# Mutating a minibinder against a Paenibacillus FIMAH domain-containing protein

Our target was a FIMAH domain-containing protein from Paenibacillus.

Target sequence: MDLAVLENILNQYMASGEVKVPLANQLSQSIKQARHQWDKGSADQAVKKLEDFQKHLNKKSMAPYVTEAAKRTLHSRSQSLIQVWSS

Starting minibinder: STAKARRDLTIILKVLKPLIDEFAKKYPDLEDEDQKKRFKGAKEAFAELQEFNKLEGPSAEEIEARSKQALRAIDTVLDVAEEVEAARAAQ

Every structure and outcome here was predicted by computation, and none was measured.

## D8N

We begin in helix 1 of the binder, where D8N gave a poorer predicted binder. The mutation traded a negative charge for a neutral amide of similar size. Neither design could be placed reliably on the target, so contacts offered no explanation. The starting design remained the incumbent, our best so far.

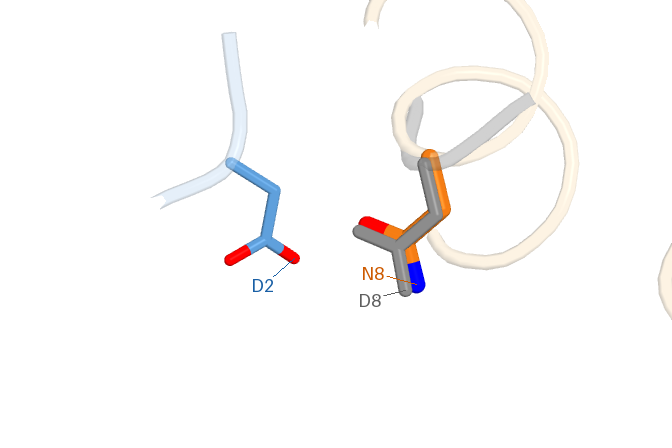
D8N near target D2, with the old binder laid onto the new pose, the old side chain in gray, the new one in orange and the target in blue. In every panel, a dashed line is a polar contact in that particular model; the description keeps to bonds found in a majority of the models.

## L19F

Farther along helix 1, L19F made binding more likely, by the model. The leucine version had no dependable placement, but now the phenylalanine rested against target S61 and M62. Aromatic rings pair well with methionine, and the larger side chain may have supplied an anchor. This variant became the incumbent.

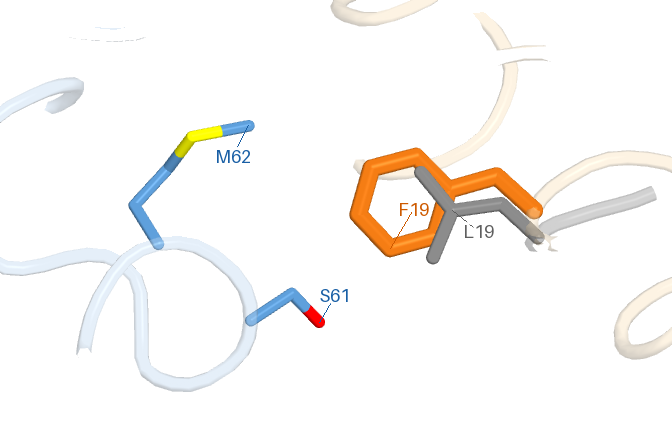
L19F beside target S61 and M62.

## I74T

Over in helix 3, I74T weakened predicted binding and was dropped. Threonine lay against target P22, as isoleucine had, but the binder shifted. Binder I11 lost target V21, while binder V15 left target P22 and Y65 for V21. Binder L16 reached target P22, and binder D8 gained a salt bridge to target K32. A smaller, polar side chain perhaps held the proline ring less securely.

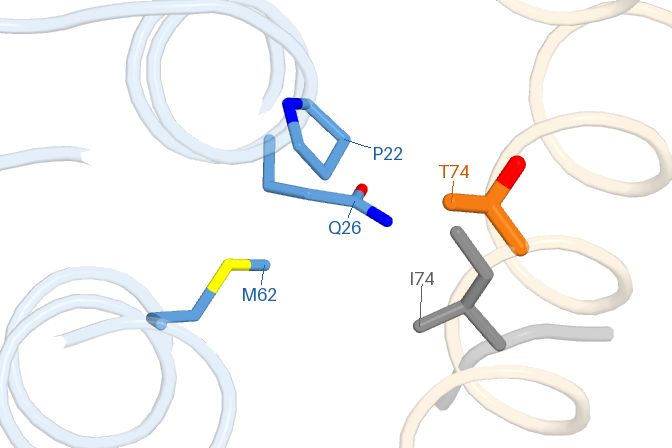
I74T with target P22, Q26 and M62.

## K68L

K68L, also in helix 3, was expected to reduce affinity, so the incumbent stood. The lysine had only grazed target Q29, yet with leucine the binder had no convincing position on the target. A hydrophobic side chain may have been a poor neighbor for that glutamine's polar amide.

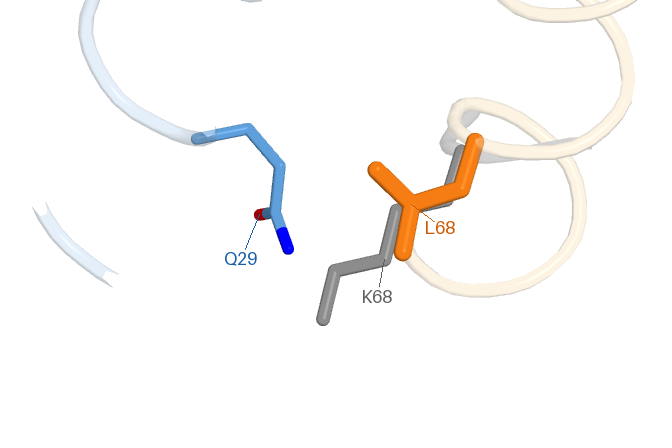
K68L next to target Q29.

## K68N

At the same position, K68N gave a better predicted binder and was carried forward with L19F. Asparagine brushed target Q29 as lightly as lysine had, so the contacts did not explain the gain. One possibility is that a short, neutral amide suited this polar spot better than a long, charged chain.

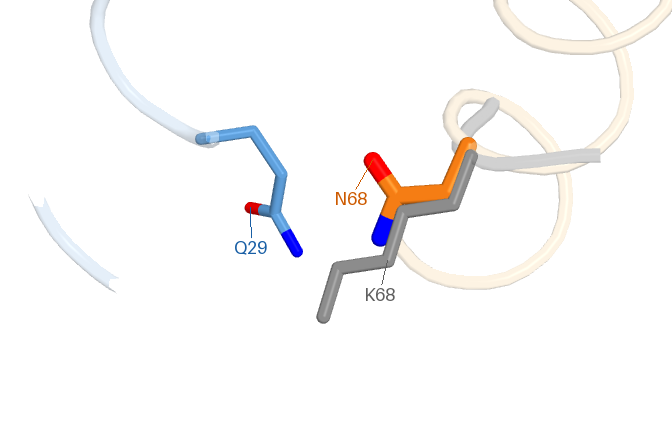
K68N next to target Q29.

## L78A

With L78A, later in helix 3, the variant was predicted to bind more weakly, and leucine stayed. It had nestled against target K59 and S61, which alanine scarcely reached. Target K59 also switched its salt bridge from binder E82 to binder D75. The likely cost was the loss of leucine's nonpolar surface.

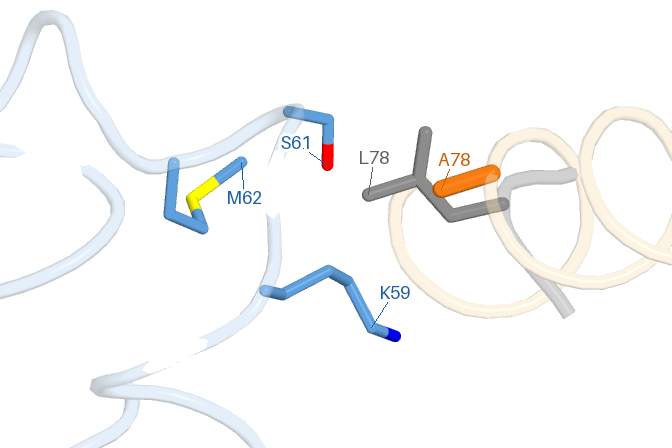
L78A with target K59, S61 and M62.

## L71N

The helix 3 mutation L71N made predicted binding far weaker and was discarded. Leucine had pressed against target N25 and Q26, whereas asparagine left no trustworthy arrangement of the complex. Notice that both target residues are polar. Such residues still offer carbon atoms to pack against, and leucine probably made use of them.

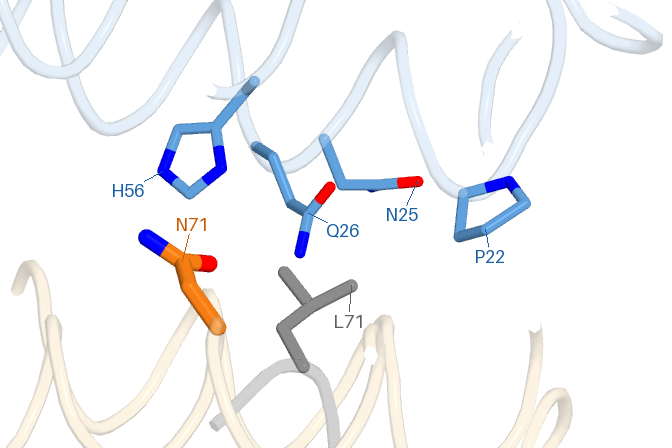
L71N among target P22, N25, Q26 and H56.

## F19A

Back in helix 1, F19A produced a much poorer predicted binder. The ring that had covered target S61 and M62 was gone, and the model could no longer settle on a placement. Of leucine, alanine and phenylalanine, only the last gave a well-defined complex, suggesting that this patch needed a large, flat partner. The incumbent kept F19.

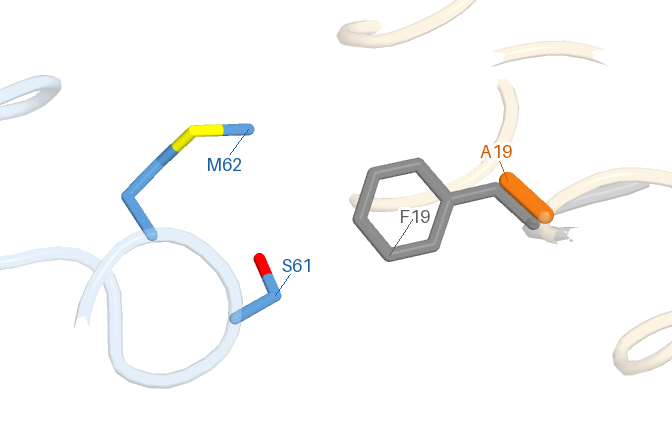
F19A beside target S61 and M62.

## N68E

N68E, in helix 3, left the variant far less likely to bind, by the model, and was not kept. Asparagine had made only glancing contact with target Q29, but with glutamate the whole binding geometry became uncertain. Negative charge, extra length or both may have been responsible.

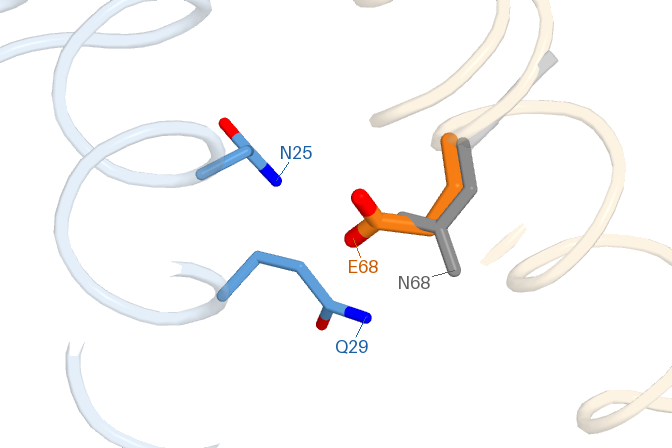
N68E near target N25 and Q29, with the variant laid onto the earlier design's pose.

## D75T

The variant with D75T in helix 3 was predicted to bind more tightly and took over as incumbent. Threonine preserved the hydrogen bond that aspartate had made to target Q26, and binder E82 gained packing against target K59. Threonine may have fitted better because it offers a hydroxyl and a methyl group with no charge to bury.

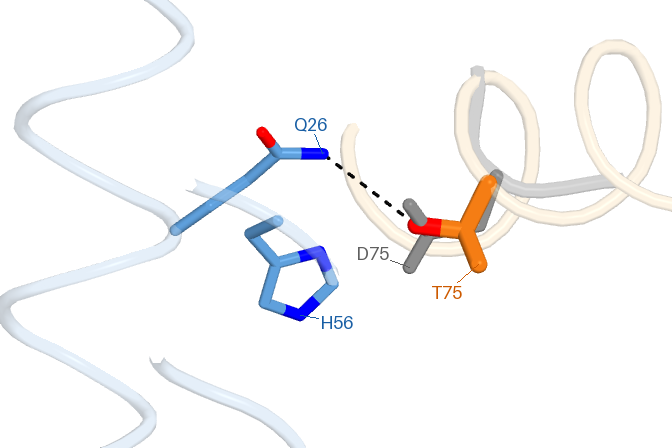
D75T with target Q26 and H56.

## K14E

K14E reversed a charge in helix 1 and left predicted binding essentially unchanged. Neither lysine nor glutamate had a lasting contact with the target, which probably explains why so drastic a swap mattered so little. The incumbent retained its lysine.

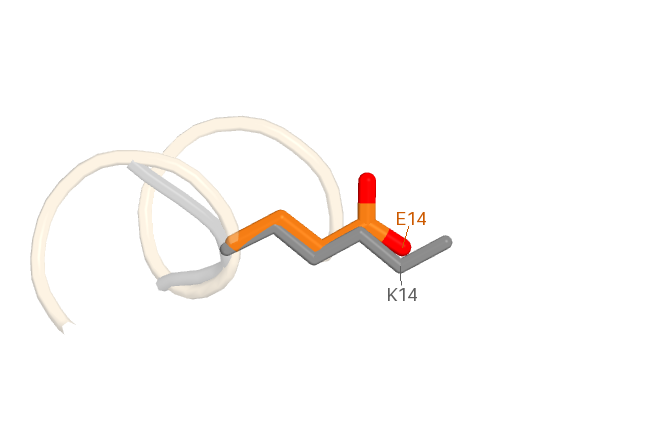
K14E, with no target residue close enough to be drawn.

## N68D

N68D was expected to reduce affinity sharply, and asparagine stayed in helix 3. In the incumbent it by now sat snugly against target Q29, whereas aspartate hardly met that residue. These side chains are almost the same shape, so, taken with N68E, the result pointed to negative charge more than length.

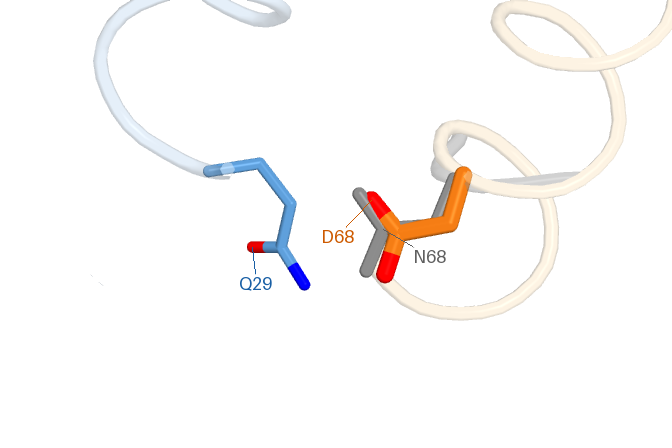
N68D next to target Q29.

## D8S

In helix 1, D8S gave a far poorer predicted binder and was set aside. The aspartate had hydrogen-bonded to target N25. With serine the binder adopted a different pose, and the new side chain hydrogen-bonded to target N8 instead. Since asparagine had also fared worse here, the carboxylate itself may have mattered.

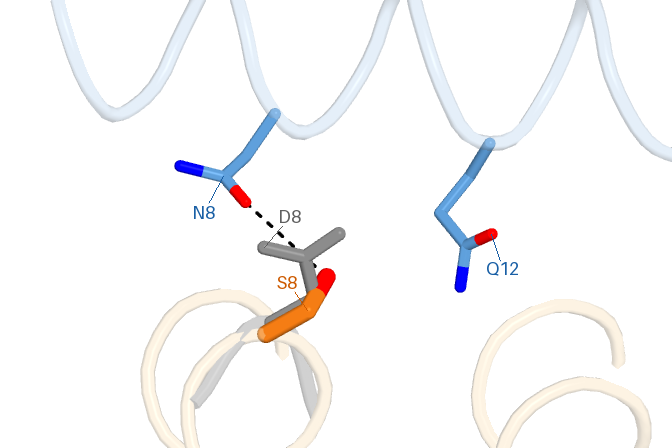
D8S near target N8 and Q12, with the old binder laid onto the new pose.

## D79E

D79E lengthened a helix 3 side chain by a single methylene, and predicted binding became much weaker. Aspartate had formed salt bridges with target K55 and K59. Glutamate merely skimmed K59, and binder E82 lost its packing against that lysine too. The charge was the same, so its exact placement seemed to be what counted. The incumbent held.

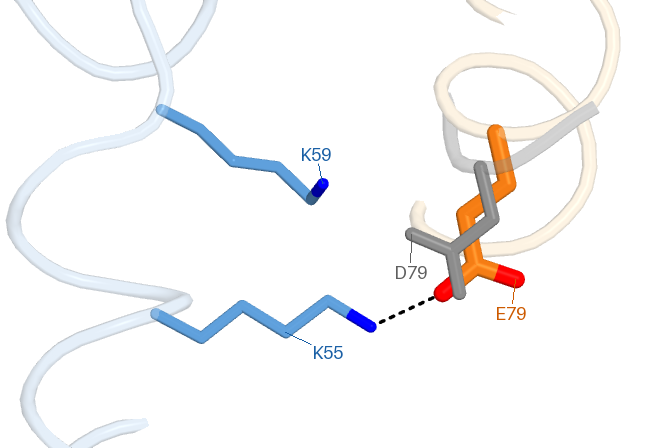
D79E with target K55 and K59.

## A70G

A70G, in helix 3, was expected to enhance affinity, and this variant became the incumbent. Neither residue touched the target consistently, so the contacts left the result unexplained. Glycine usually destabilizes a helix, and we can only speculate that it let the neighboring binder residue L71 settle more comfortably.

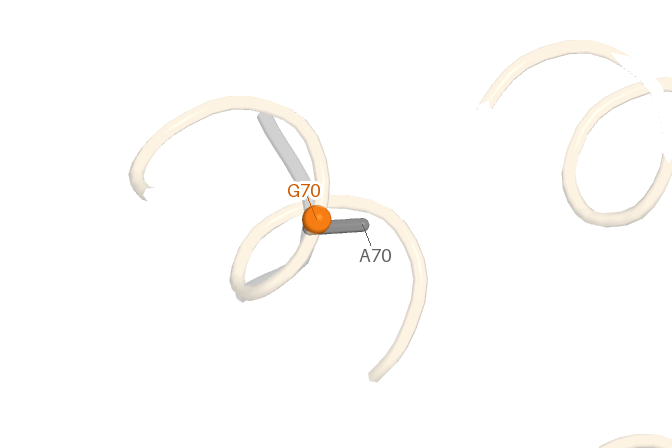
A70G, with no target residue near enough to be shown.

## L78R

With L78R in helix 3, the variant was predicted to bind far more weakly and was not retained. Leucine had fitted against target K59, S61 and M62, while arginine left the binder without a credible placement. Its bulk, or its positive charge beside that lysine, may have interfered. Together with L78A, this suggested a preference for a medium-sized hydrophobic residue.

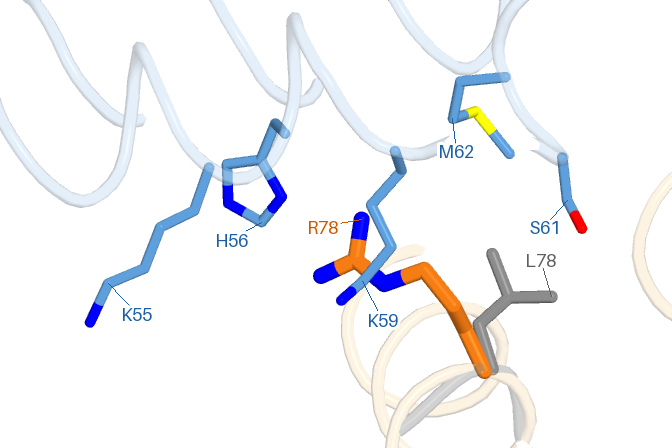
L78R near target K55, H56, K59, S61 and M62, with the variant laid onto the earlier design's pose.

## L19F/K68N/A70G/D75T

The best design overall carried L19F/K68N/A70G/D75T. It was a far better predicted binder than the starting design, and its interface was modelled with confidence.

Final sequence: STAKARRDLTIILKVLKPFIDEFAKKYPDLEDEDQKKRFKGAKEAFAELQEFNKLEGPSAEEIEARSNQGLRAITTVLDVAEEVEAARAAQ

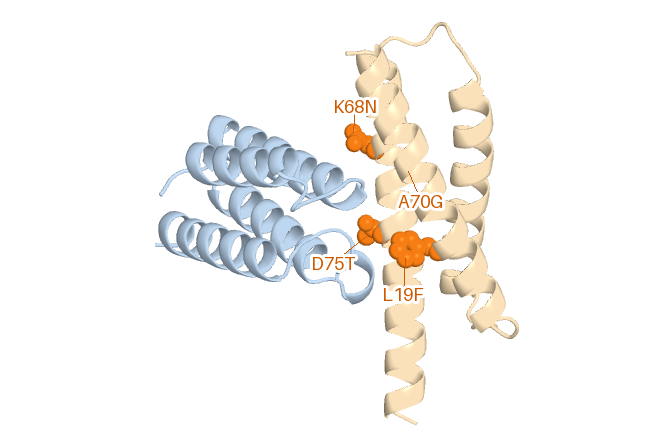
The whole final complex, with the target in pale blue, the binder in pale orange and the side chains that differ from the start as orange spheres.

So what did this target want from a binder? The predictions favored hydrophobic packing from helices 1 and 3. An aromatic ring at binder position 19 covered target S61 and M62, and leucine at 78 met those residues and target K59. Binder L71 lay against target P22, N25 and Q26, with binder I74 also on that proline. Binder I11 met target V21, and binder V15 met target P22 and Y65, though neither position was mutated.

Around that packing, the predictions favored closely matched polar groups. Aspartate at binder position 8 hydrogen-bonded to target N25, and a neutral asparagine at 68 sat against target Q29. Threonine at binder position 75 hydrogen-bonded to target Q26 and leaned on target H56. Binder D79 and E82 formed salt bridges with target K59.

Finally, the predictions argued against shrinking binder positions 19 or 78, making 71 or 74 polar, or removing the carboxylate at 8. They also disfavored leucine or an acidic residue at 68, arginine at 78 and the longer glutamate at 79.